The target was an HPt domain-containing protein from Saccharospirillum.

Target sequence: MSEQNPEPSDHLDEATLNELEALLEDDFVDLVETFLKDAQVRYDELAQTVKSTVAEDIRRAAHSFKGSSLNVGATRLAALCRELEDHAREGRIVYAKELLENIHHEMTVVDTLFRQRYL

Starting nanobody, numbered sequentially along the chain: EVQLVESGGGVVQPGGSLRLSCAASGFTIGLRSMYWYRQAAGIERELIASITRKGTTKYVDSVKGRFTISRDNSENTMYLQMNSLRAEDTGLYYCAKRQIDVATITITIGYWGQGTLVTVSS

Folding the sequences together gives this model.
Amino acid sequence: MSEQNPEPSDHLDEATLNELEALLEDDFVDLVETFLKDAQVRYDELAQTVKSTVAEDIRRAAHSFKGSSLNVGATRLAALCRELEDHAREGRIVYAKELLENIHHEMTVVDTLFRQRYL
Amino acid sequence: EVQLVESGGGVVQPGGSLRLSCAASGFTIGLRSMYWYRQAAGIERELIASITRKGTTKYVDSVKGRFTISRDNSENTMYLQMNSLRAEDTGLYYCAKRQIDVATITITIGYWGQGTLVTVSS
């Protein structure tokens, strides 16, 4: 299980990452590190909202995590967060736990890819 | 946890030399730009030297030719060699790592060490 290398293009927007690397130059590594720490915090907060079953709290936390994921080109992670946000917006929280698990898995894939490539 | 620890400060006479160290933990010093600042009593910290990931160095005019920034990536440590010291070099010296706000993609100075005091006096 841990021996699999995720395919980068399935998870990351290479054009966004290339643009950020060009814009930020040496500071780009700090963005990657900050994102990985931020992602753990946002996941923990999202997990807490899922446990609380308050739909609006889930929507807000998912929306926030989606935004930071898009900013660094983590498009699959952002799509999962958007799916959870959309369900929560409509009051459908029955899938929240499963989506949270998928978000956690994708977060670890992104973590692995970013560390291998940039850190 | 990101941590920066400066050392090597002390009291020296004009014309003397000191070598400051910045030991870093919680991140890899050689993968980004790193910075030295100094602060004289009662004024804001000023950037005096920087080194990029690729080793390009920059200095403010007041220290150019006298100070040399360098690093040892195997020890995760940055250095500032200070030669031909002057009284106006007296101050508290800090190393720094920048931080990026993910939500806005903006650069801030996020981490400082505690500083090491350099006093240049007769």

All structures and effects on binding were computed rather than measured.

The modeled complex suggested that Tyr35His, in the binder's CDR1, left binding about where it started. Tyr35 only grazed target Asp27 and histidine made no stable contact, so there was probably little to lose. The starting design remained the incumbent.

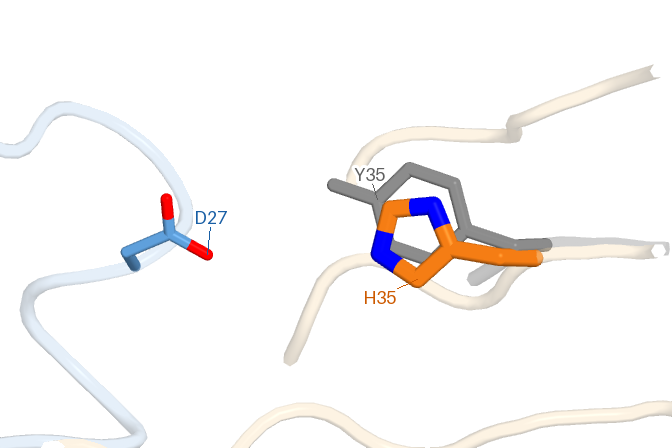
Tyr35His beside target Asp27, with the old side chain in gray, the new one in orange and the target in blue. These views use one predicted model apiece and draw its polar contacts as dashes; a bond that most other predictions lack is treated as absent in the text.

A design pairing Leu31Phe in CDR1 with Ile100Leu in CDR3 was predicted to underperform the incumbent. Binder Leu31 had rested on target Leu119, and Ile100 on the target's helical Asp30 and Leu31. The mutant could not be placed reliably. Either the larger ring or the shifted branch point may have disturbed packing.

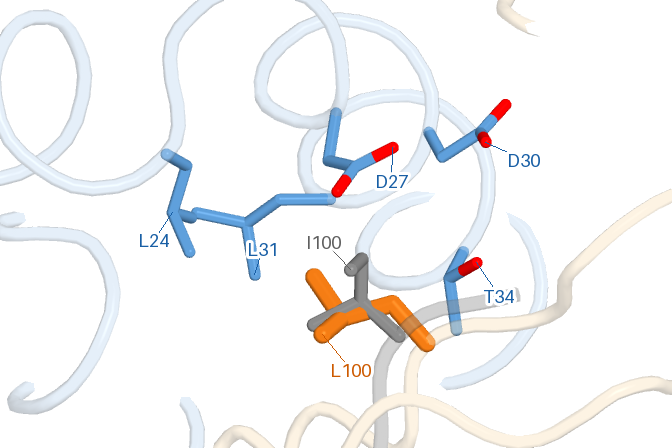
Ile100Leu with target Leu24, Asp27, Asp30, Leu31 and Thr34.

Ile100Lys alone was computed to lower affinity, and its pose was uncertain. Lysine might seem a good partner for target Asp30, but isoleucine had also packed against target Leu31, and a long, charged side chain was probably a poor substitute there.

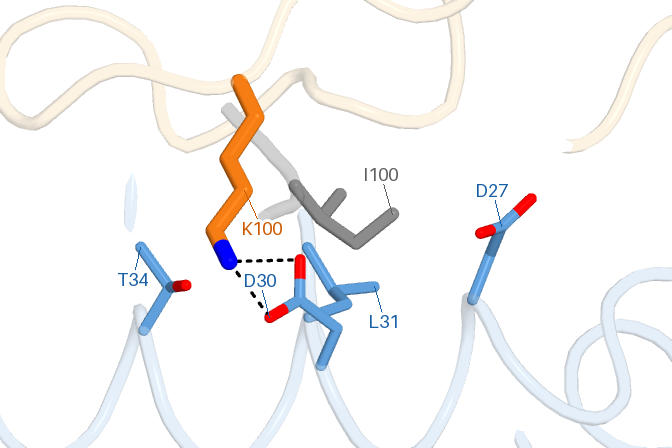
Ile100Lys with target Asp27, Asp30, Leu31 and Thr34.

The binder with Arg53Tyr in CDR2 and Gln99Ala in CDR3 was expected to bind less well than the incumbent. Arg53 had made a backbone hydrogen bond to Asp26 in a target loop, while Gln99 only brushed target Thr34. With no dependable model of the new complex, the contacts did not explain the loss.

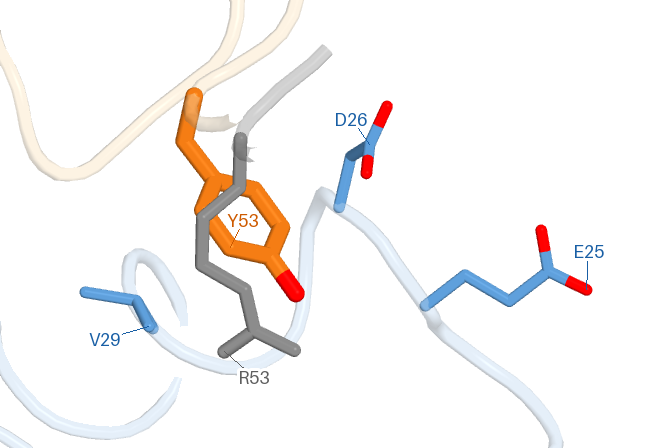
Arg53Tyr with target Glu25, Asp26 and Val29.

The predicted outcome of Arg98Asn, Ile100Val and Ala103Trp, all in CDR3, was a gain in binding. Arg98 had scarcely reached target Asp27 and Asp30, whereas asparagine hydrogen-bonded to Asp27. Val100 kept the packing on target Asp30 and Leu31 and added Leu24 and Asp27. Trp103 retained the backbone hydrogen bond to target Asn71 and lay against Arg42, Ser64 and Gly67.

Elsewhere, binder Ser33 gained a backbone hydrogen bond to target Asp26, and binder Ile105 reached target Leu20. The binder may have seated more closely, although no single mutation could be credited. All three were carried into the new incumbent.

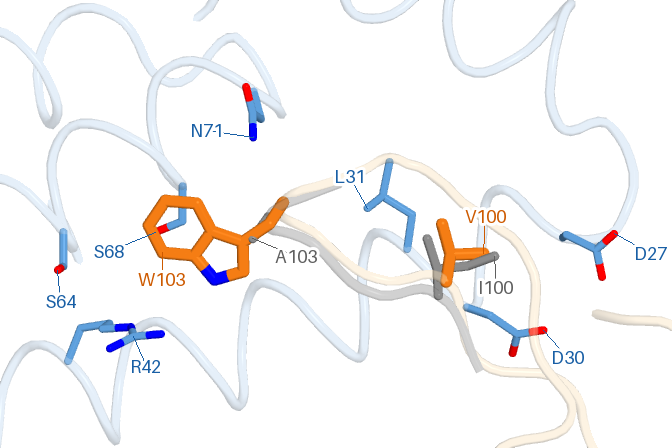
Ile100Val and Ala103Trp with target Asp27, Asp30, Leu31, Arg42, Ser64, Ser68 and Asn71.

Against that incumbent, Arg53Ser came out better in the prediction. Serine preserved the backbone hydrogen bond to target Asp26 and also bonded to it through its side chain. A small hydroxyl donor suits a carboxylate and may have helped in this background. The mutation was kept.

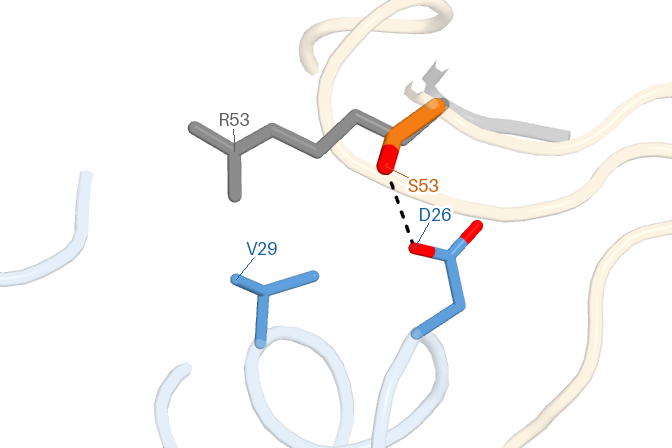
Arg53Ser with target Asp26 and Val29.

Modeling suggested that Trp103Ala and Ile107Pro together tightened binding. Returning to alanine gave up the packing on target Arg42, Ser64 and Gly67 but kept the backbone hydrogen bond to Asn71, so the large ring appeared dispensable. Pro107 lay on target Leu24 and Asp27, as isoleucine had. Proline may have stiffened CDR3 in a useful shape, but the contacts did not account for the gain, and neither mutation was tested alone. This design became the incumbent.

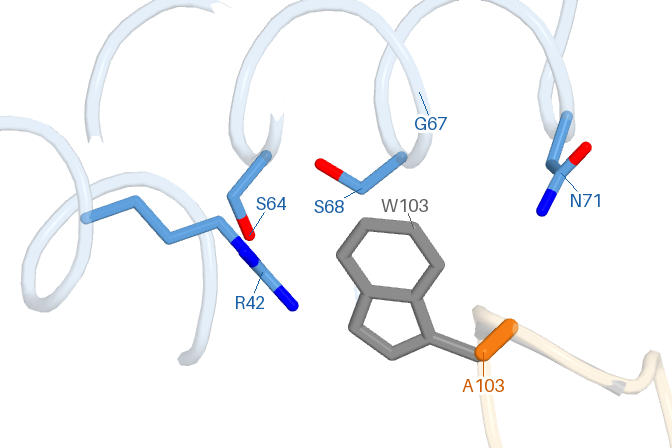
Trp103Ala with target Arg42, Ser64, Gly67, Ser68 and Asn71.

Ser33Arg, in CDR1, stood level with the incumbent in predicted binding. Arginine kept the packing and backbone hydrogen bond at target Asp26, and traded serine's side-chain bond to that residue for a salt bridge with target Asp27. The exchange may have roughly canceled out, and Ser33 stayed.

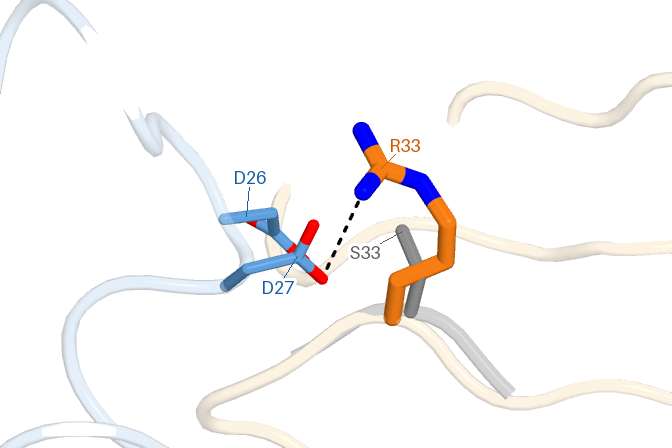
Ser33Arg with target Asp26 and Asp27.

The design carrying Asn98His, Val100Ala and Val102Ser was computed to have far lower affinity, and it yielded no trustworthy pose. In the incumbent, Asn98 bonded to target Asp27, and Val100 sat against target Asp27, Asp30 and Leu31. Val102 packed on target Thr34, Phe35 and Ser68, with a backbone hydrogen bond to Asn71. Shrinking both valines, and making one polar, plausibly stripped away nonpolar packing, though the histidine may also have contributed.

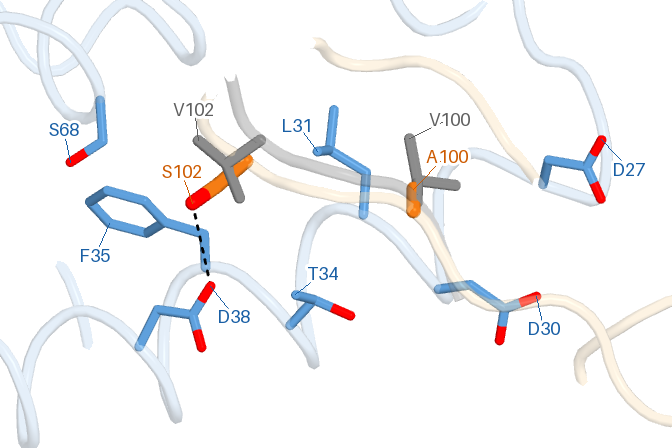
Val102Ser and Val100Ala with target Asp27, Asp30, Leu31, Thr34, Phe35, Asp38 and Ser68.

The binder with Lys97Arg, at the base of CDR3, was predicted to match the incumbent. Both side chains formed salt bridges with target Asp30 and Glu33, suggesting that positive charge mattered more than its exact shape. Lys97 was retained.

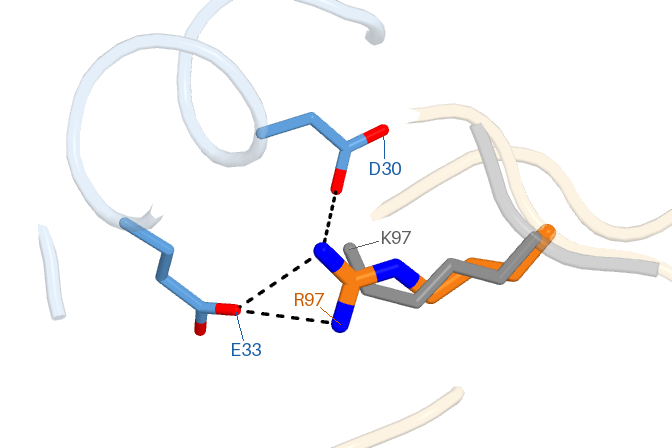
Lys97Arg with target Asp30 and Glu33.

The computed outcome of Tyr35Asn was no real change in binding. Like histidine earlier, asparagine lost tyrosine's glancing touch on target Asp27 and formed nothing lasting in its place. The position seemed to contribute little, and the incumbent stood.

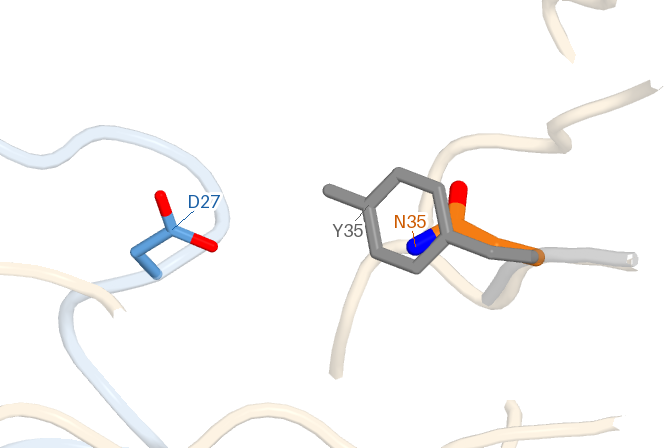
Tyr35Asn with target Asp27.

Compared with the incumbent, Asn98Tyr with Val102Thr was predicted to be far worse, and the binder shifted on the target. Tyr98 packed on target Leu23 and Leu24 instead of bonding to Asp27. Thr102 only skimmed target Thr34 and Asp38, having lost valine's packing and its backbone bond to target Asn71.

In the new pose, binder Arg32 gained a salt bridge to target Asp27 but lost that to Glu33, while binder Ser33 and Tyr35 bonded to the target backbone at Asp26 and Leu23, respectively. Lys97 lost its bridge to target Asp30, and Val100 came away from target Asp27. Bulk at 98, a hydroxyl in the nonpolar seat of 102, or both may have displaced CDR3.

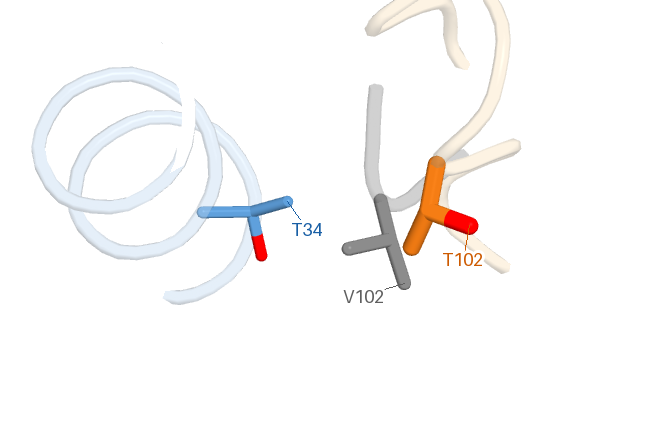
Val102Thr with target Thr34, the old binder overlaid on the new pose.

The modeled complex indicated that Ser53Arg did not appreciably change binding. Arginine lost the side-chain hydrogen bond to target Asp26 and kept the backbone one. Since the opposite mutation had helped before positions 103 and 107 changed, serine's advantage may have depended on the background; the contacts did not explain the difference. Ser53 stayed.

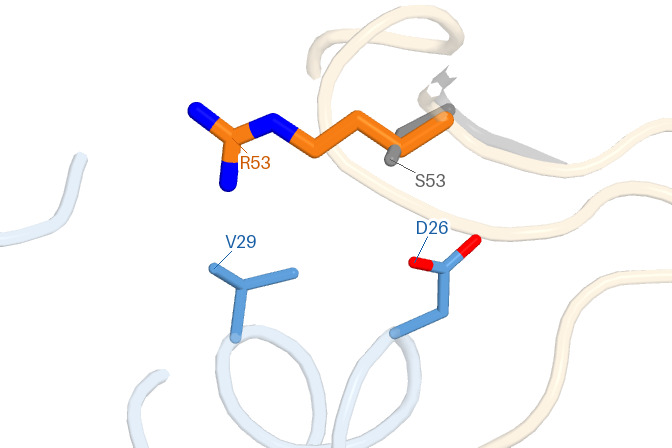
Ser53Arg with target Asp26 and Val29.

The combination of Ser33Lys, Val100Tyr and Tyr111Gln fell far below the incumbent in predicted binding, and its placement was unresolved. Ser33 had bonded to target Asp26, while Tyr111 in CDR3 hardly met target Lys37. Because position 33 had tolerated arginine, the likeliest cause was tyrosine crowding valine's site on target Asp27, Asp30 and Leu31, although that mutation was not isolated.

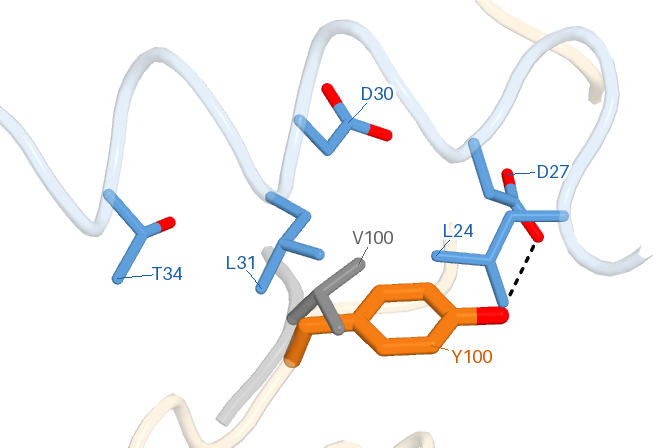
Val100Tyr with target Leu24, Asp27, Asp30, Leu31 and Thr34.

The binder with Tyr111Trp was expected to bind about as well as the incumbent. Either ring made only marginal contact with target Lys37, so the extra aromatic surface apparently went unused. Tyr111 was kept.

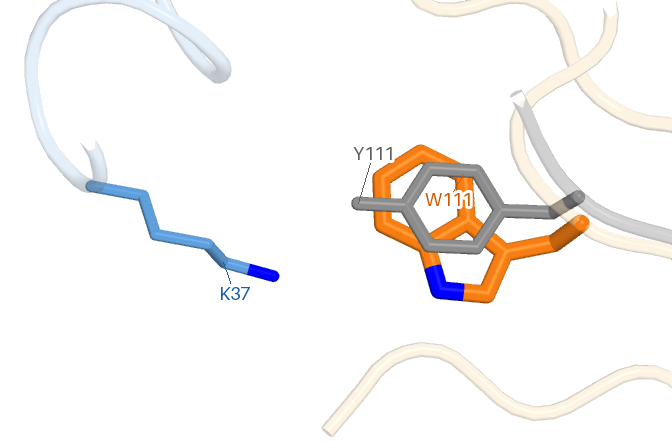
Tyr111Trp with target Lys37.

The best design overall differed from the start by Arg53Ser, Arg98Asn, Ile100Val and Ile107Pro. It was predicted to bind far better than the starting nanobody, and its interface was modeled with confidence.

Final sequence: EVQLVESGGGVVQPGGSLRLSCAASGFTIGLRSMYWYRQAAGIERELIASITSKGTTKYVDSVKGRFTISRDNSENTMYLQMNSLRAEDTGLYYCAKNQVDVATITPTIGYWGQGTLVTVSS

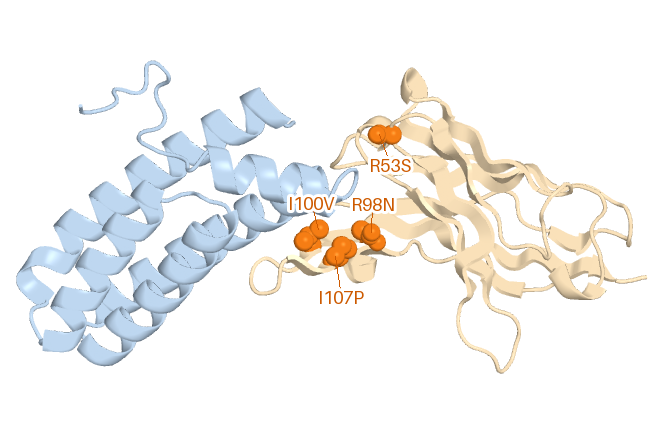
The whole final complex, with the target in pale blue, the binder in pale orange and the side chains that differ from the start as orange spheres.

The predictions favored a binder that met the target's acidic residues with positive charges and hydrogen-bond donors. Binder Arg32 and Lys97 formed salt bridges with target Asp30 and Glu33, and arginine served equally at 97. Binder Ser33 and Ser53 held target Asp26, though either could become arginine with the backbone bond intact, and binder Asn98 engaged target Asp27.

Against the target's helices, the predictions favored compact nonpolar side chains in CDR3: Val100 on target Asp27, Asp30 and Leu31, Val102 on target Thr34, Phe35 and Ser68, Ile105 on target Leu20, Leu24 and Leu31, and Pro107 on target Leu24 and Asp27. Binder residues 102 and 103 bonded to target Asn71 through the backbone, and alanine sufficed at 103. The mutations tried alone at binder positions 35 and 111 offered nothing.

The clearest thing to avoid was lysine at 100. Designs with leucine, alanine or tyrosine at 100, a polar residue at 102, or an aromatic ring at 53 or 98 were also disfavored, though each of those was seen only alongside other mutations.